# Designing a minibinder against a Pseudomonas DUF7716 domain-containing protein

Target sequence: MKTYSIREVLEDIHVMPDSWFYLPDAPWTLDTRGAFSLDSRDFPPESTDYLPPQVASDGWKETLDTPMIEDVISNANQQLRGGATVEDCFEAFKFYYENDAFKVF

Starting binder, 87 residues: PSEEELEELIETLKGIQQAIAEILYALDDFIDAVEEMHAESEDLEESAELYATILAGRKIHRKLDKLFKAVRMEIIEVMEELEEVRQ

Predicted starting complex, target first:
Amino acid sequence: MKTYSIREVLEDIHVMPDSWFYLPDAPWTLDTRGAFSLDSRDFPPESTDYLPPQVASDGWKETLDTPMIEDVISNANQQLRGGATVEDCFEAFKFYYENDAFKVF
Amino acid sequence: PSEEELEELIETLKGIQQAIAEILYALDDFIDAVEEMHAESEDLEESAELYATILAGRKIHRKLDKLFKAVRMEIIEVMEELEEVRQ
Repeated sequence: MKTYSIREVLEDIHVMPDSWFYLPDAPWTLDTRGAFSLDSRDFPPESTDYLPPQVASDGWKETLDTPMIEDVISNANQQLRGGATVEDCFEAFKFYYENDAFKVF
Repeated sequence: PSEEELEELIETLKGIQQAIAEILYALDDFIDAVEEMHAESEDLEESAELYATILAGRKIHRKLDKLFKAVRMEIIEVMEELEEVRQ
């Protein structure tokens, strides 16, 4: 299953899979790599084959799905008048994951 | 629990999971419809209300998708228990 860095996801979210993004445990950097799952609804009830193999092998965890990551980026840019850097978006991503709320800049 | 009780629990959980999937598909259609309305809206107040509705819909969808996957984990756990009883 293809992996992406958090930087790649935040810079190119519109070409990412529309699914849940899985990451290793924190702490993260922009170079931390993750993967998107497949659609769990496409698999038999007892199957975990929709998951990145790193969930079983490395304990990767579900974080945010693609629409939520898009909203995190959009919200950061709205607050910063379109000038959100990838670093700003990363802080907003971490904040949303930890707080279930948009970061206030 | 007996082998038969575990088998019945698995079928019940599968039925619950399918019901959640049907709700998710309906919610997909609802969100898509509201997104089209939002894209065509020219009134600022209406547009803001439509966007808020989209965000609320996505939040509910995310919670249901997590529940769908949690039910899957329960099914797997009960199937492992059934395998142990069958030995």

Two binder helices meet the target, a Pseudomonas DUF7716 domain-containing protein. Helix 1 lies against target R41 and P45. Helix 2 runs past target D71, the strand residues W20 and E62, and the mostly looped stretch from S40 to Y50. All structures and binding effects here are computed, not measured.

## F to E at position 68

What happens when a phenylalanine on binder helix 2 becomes glutamate?

Result: The modelled interface improves, and the replacement is kept. F68 rests against target S40 and R41, whereas E68 hydrogen-bonds to S40, suggesting that this polar spot prefers a polar partner. Binder A21 also gains contact with R41, and binder R72 takes over from K69 against S40.

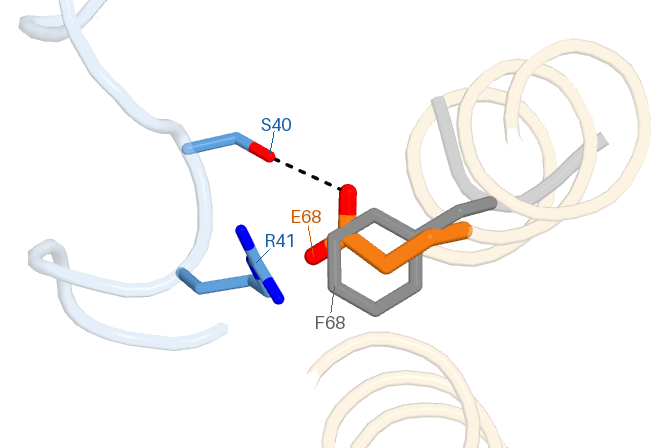
F to E at position 68 near target S40 and R41, with the old side chain gray, the new one orange and target residues blue. Throughout, dashed lines are the polar contacts of just the one model drawn; the text follows the consensus of the predictions, so the two can differ.

## D to V at position 65, R to I at position 72

How do two branched hydrophobic residues fare in place of charges on helix 2?

Result: The modelled interface deteriorates sharply, and the mutant is dropped. Beforehand, binder D65 hydrogen-bonds to target W20, and binder R72 to the target backbone at S40, P44, P45 and S47. Neither new side chain can form such bonds, which may explain why the mutant cannot be placed reliably.

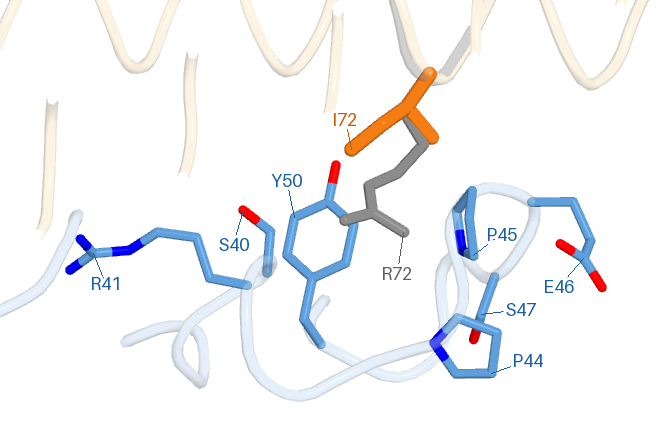
R to I at position 72, laid onto the earlier design's pose, near target S40, P44, P45 and S47.

## A to D at position 21, K to M at position 69

What if helix 1 gains an acid while helix 2 loses a lysine?

Result: The pair is predicted to impair binding severely and is discarded. No dependable pose emerges. Methionine cannot reproduce the salt bridge from binder K69 to target E62, a plausible cost, but the aspartate replacing A21 beside target R41 may also contribute.

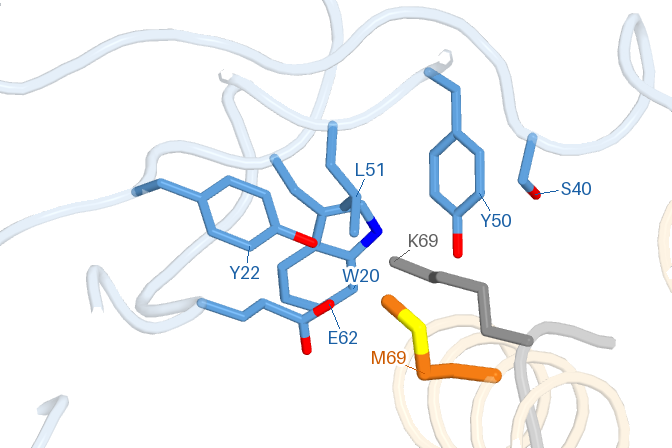
K to M at position 69 near target W20, Y50 and E62.

## I to K at position 76

How does lysine fare farther along helix 2?

Result: The modelled interaction gets weaker, so I76 stays. The isoleucine lies against target E46. Lysine might have paired with that acid but contacts target T48 instead, apparently giving up useful packing.

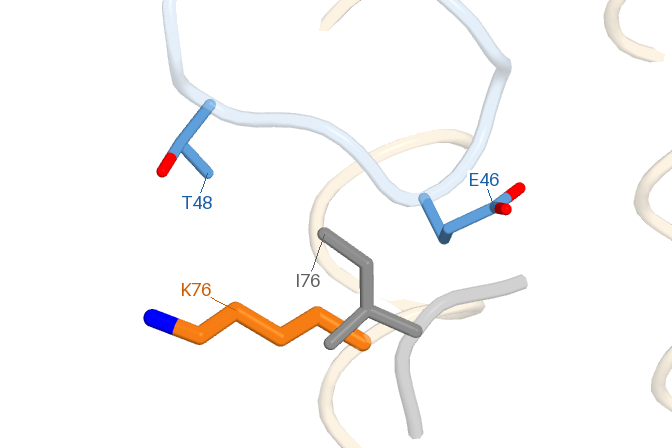
I to K at position 76 near target E46 and T48.

## D to N at position 28, K to R at position 66

What follows from an amide on helix 1 and an arginine on helix 2?

Result: This mutant is far inferior by the score and is set aside. Binder D28 forms a salt bridge with target R41, which neutral N28 only grazes. Binder R66 retains lysine's contacts with target W20 and E62 and adds a hydrogen bond to the T63 backbone, making the lost charge pair the likelier cause.

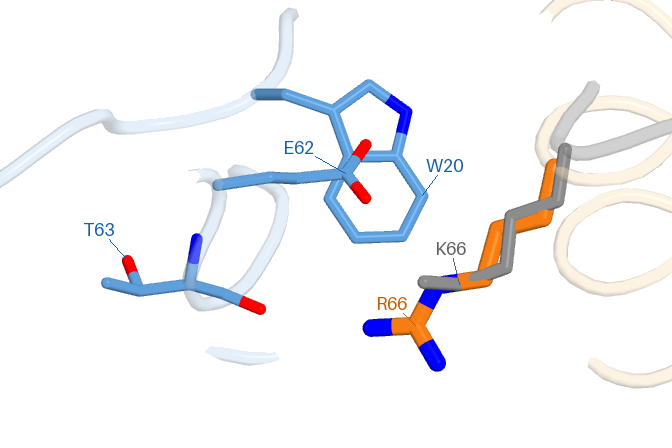
K to R at position 66 near target W20, E62 and T63.

## A to K at position 21, L to V at position 55

What if one side chain grows on helix 1 and another shrinks on helix 2?

Result: Together they are expected to enhance affinity, and both carry forward. Binder K21 lies against target R41 as alanine does, perhaps offering more surface despite the like charge. Binder V55 loses leucine's faint contact with target D71. The contacts do not clearly explain the gain, and neither replacement can be credited alone.

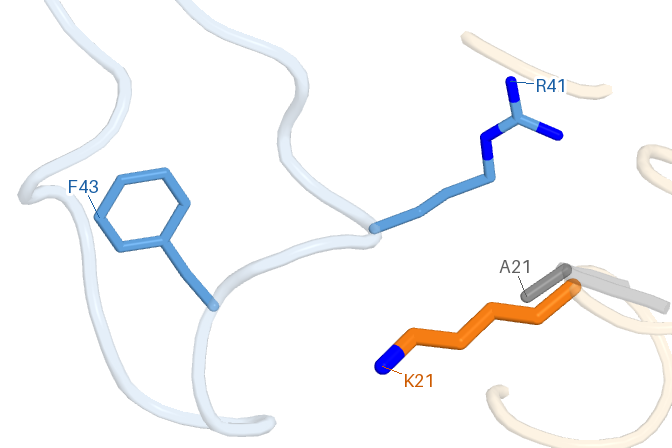
A to K at position 21 near target R41 and F43.

## R to Q at position 62

What does a neutral glutamine do at this helix 2 position?

Result: Predicted binding is about the same, and R62 remains. Glutamine keeps contact with target W20 but loses arginine's packing against target M68 and its salt bridge with target D65. Gains elsewhere may compensate: binder V55 meets target F102, K59 meets M68, and R58 pairs with D71.

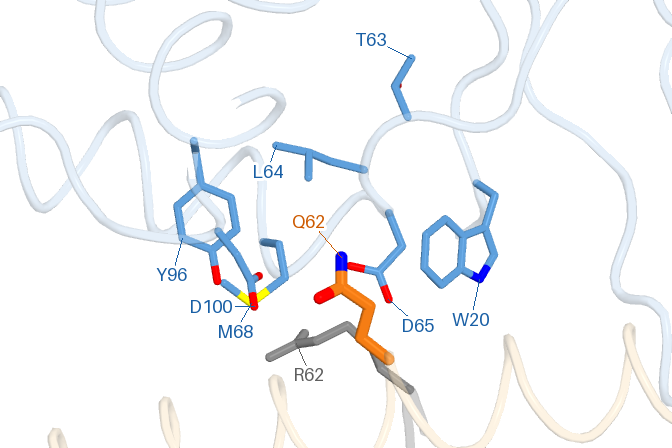
R to Q at position 62 near target W20, D65 and M68.

## K to R at position 66

How does this replacement behave by itself?

Result: The modelled interface is essentially unchanged, so K66 stays. Either basic side chain lies against target W20 and forms a salt bridge with target E62. Although the background differs, this points to D to N at position 28 as the cause of the earlier pair's decline.

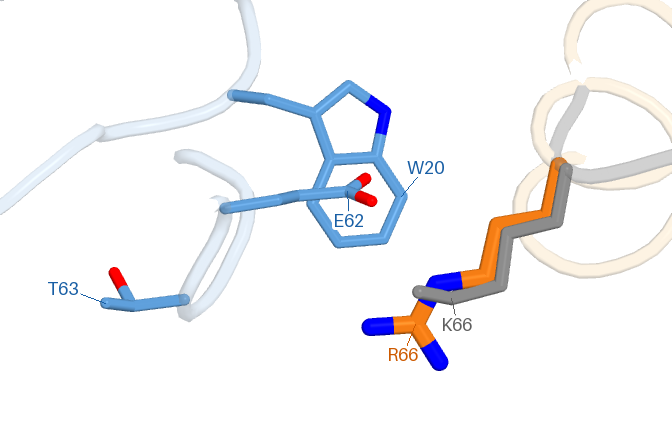
K to R at position 66 beside target W20, E62 and T63.

## K to R at position 14, Y to F at position 25

What comes of two conservative replacements on helix 1?

Result: They are expected to reduce affinity greatly, and neither is kept. Binder R14 still touches target P45 and adds a salt bridge with E46, while binder F25 still lies against target R41, lacking only tyrosine's hydroxyl. These contacts leave the decline unexplained.

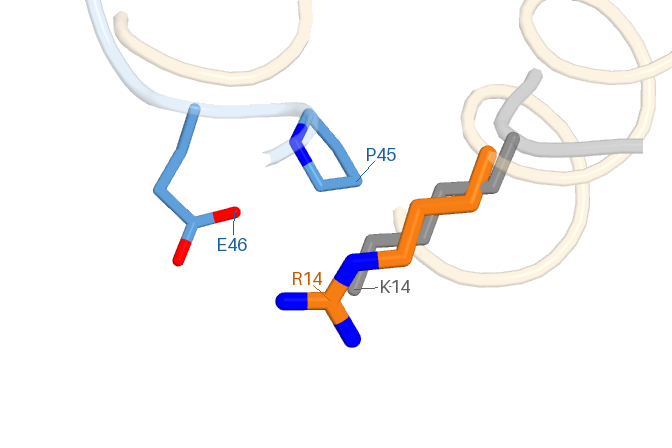
K to R at position 14 near target P45 and E46.

## R to Y at position 62

What happens with an aromatic ring at this helix 2 position?

Result: The modelled interaction gets stronger, making this the best design so far. Binder Y62 gives up the salt bridge with target D65 but nestles among target W20, L64, M68 and Y96. A ring probably suits this largely hydrophobic patch better than arginine or glutamine. Elsewhere, binder K21 hydrogen-bonds to the target R41 backbone, V55 meets target F102, and R58 pairs with target D71.

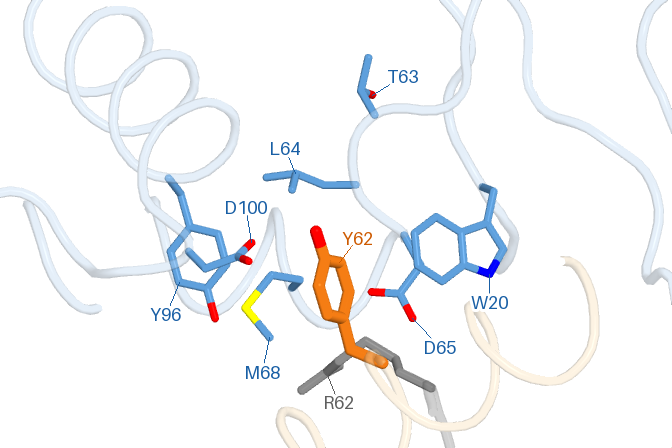
R to Y at position 62 among target W20, L64, M68 and Y96.

## Y to W at position 51, M to I at position 79

What if both ends of the helix 2 contact surface change?

Result: The mutant is level by the score and is not adopted. Either ring at binder position 51 only brushes target D71 and S74, and I79 touches target E46 as methionine does. The salt bridge from binder K66 to target E62 disappears without evident net cost.

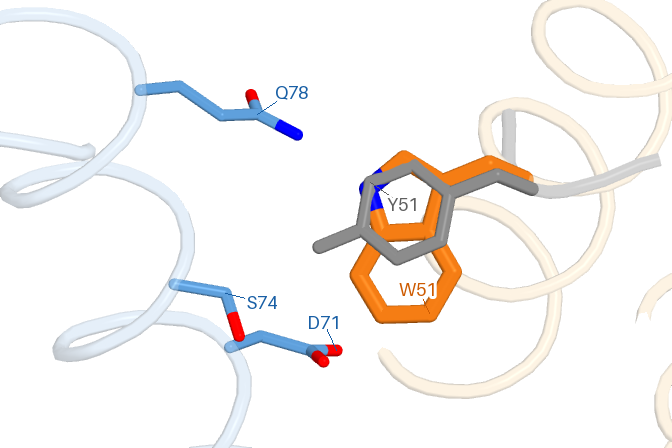
Y to W at position 51 near target D71, S74 and Q78.

## K to V at position 66

How does a short, nonpolar side chain compare with lysine here?

Result: It is predicted to impair binding, so K66 is retained. Binder V66 touches target W20 but cannot pair with E62, and binder Y62 loses target Y96. New bonds from Y62 to the target T63 backbone and from binder K63 to target D100 do not make up the difference. Since the previous mutant tolerates losing the E62 bridge, altered packing may matter too.

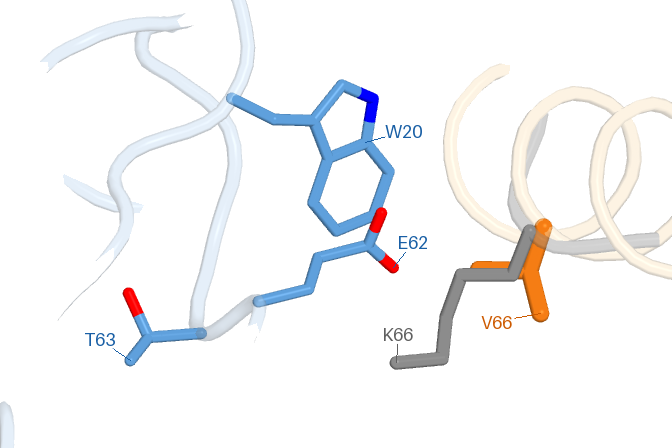
K to V at position 66 near target W20, E62 and T63.

## D to L at position 65

Binder D65 sits close to the target's own D65, so what does an uncharged leucine do there?

Result: The modelled interface deteriorates, and the aspartate stays. Leucine lies against target W20 and R41 but lacks the hydrogen bond to W20. Binder Y62 also loses target Y96, and binder K66 its bridge to E62. These losses seem to outweigh any relief from charge repulsion.

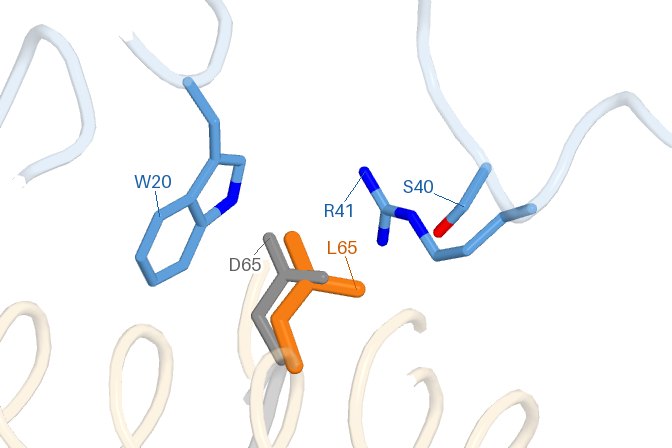
D to L at position 65 near target W20, S40 and R41.

## Y to N at position 25, D to Y at position 65

What if helix 1 loses a tyrosine and helix 2 gains one?

Result: This mutant is inferior by the score and is dropped. Binder N25 trades packing against target R41 for a hydrogen bond. Binder Y65 touches target W20 and R41 and bonds to D39, but the hydrogen bond to W20 and binder K66's salt bridge are lost. That echoes leucine, although position 25 may share responsibility.

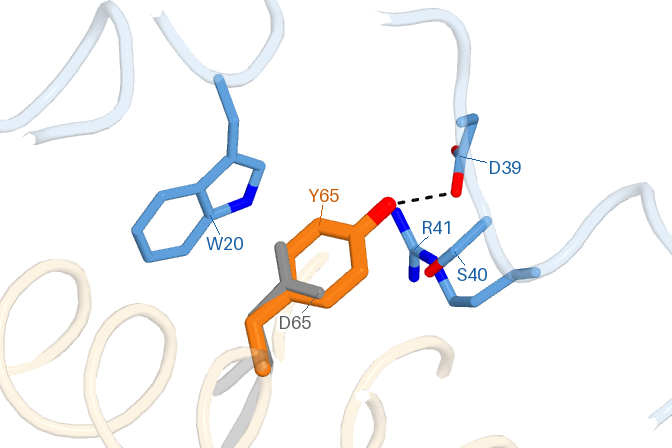
D to Y at position 65 near target W20, D39 and R41.

## I to V at position 75

What does trimming one carbon from this helix 2 side chain do?

Result: Expected affinity hardly moves, and I75 remains. Isoleucine skims target P45 and E46, while valine settles against E46 and binder K14 gains a salt bridge to it. The position appears peripheral enough to accept either.

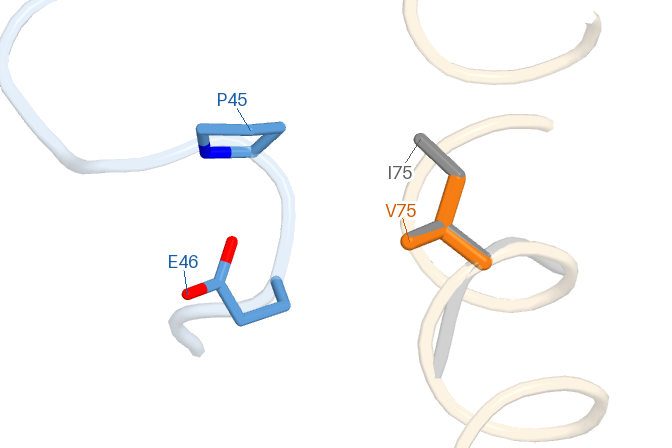
I to V at position 75 near target P45 and E46.

## Y to L at position 51

How does leucine compare with the ring early in helix 2?

Result: The modelled interaction holds steady, and Y51 stays. Leucine makes no consistent target contact, but tyrosine only grazes target D71 and S74, so there is probably little to lose.

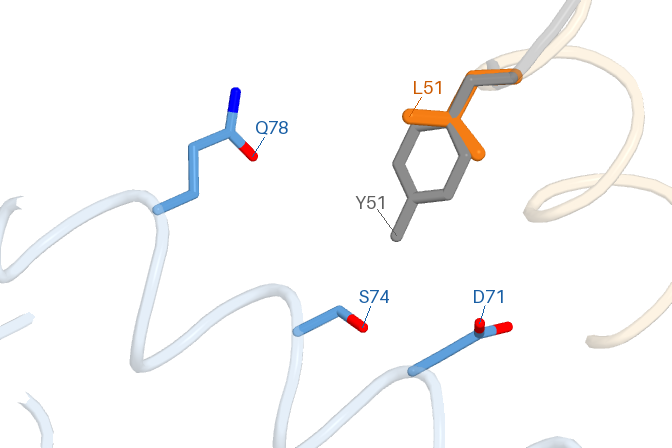
Y to L at position 51 near target D71, S74 and Q78.

## The final design

The best design overall combines F to E at position 68, A to K at position 21, L to V at position 55 and R to Y at position 62. Its interface is confidently modelled, and it is far superior to the start by the score.

Final sequence: PSEEELEELIETLKGIQQAIKEILYALDDFIDAVEEMHAESEDLEESAELYATIVAGRKIHYKLDKLEKAVRMEIIEVMEELEEVRQ

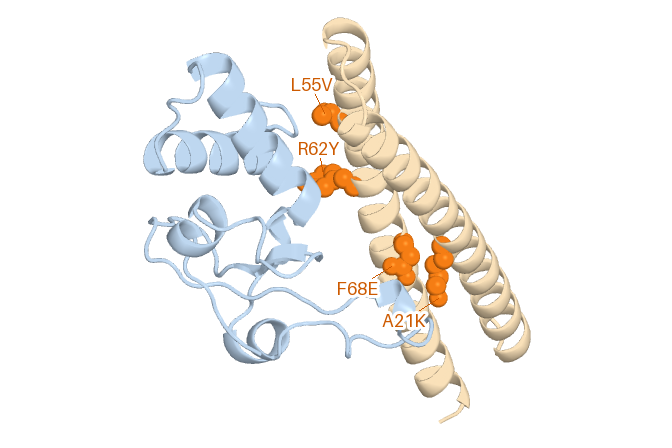
The whole final complex, with the target pale blue, the binder pale orange and side chains that differ from the start as orange spheres.

## What does this target want from a binder?

On helix 1, the predictions favor surrounding target R41 with an acid at position 28 and packing from K21, L24 and Y25. On helix 2, they favor tyrosine at 62 for the hydrophobic patch around target W20, aspartate at 65 to hydrogen-bond to W20, and glutamate at 68 for target S40. Long basic side chains at 66 and 69 face target E62, R72 grips the target's backbone, and isoleucine at 76 lies against target E46. Support for K21, Y25, K69 and R72 comes only from paired replacements, and L24 is untested.

Positions 51, 75 and 79 tolerate the replacements tried. The predictions argue against leucine at 65, valine at 66 and lysine at 76 and, less directly, against removing the charges at 28, 69 and 72 or combining arginine at 14 with phenylalanine at 25.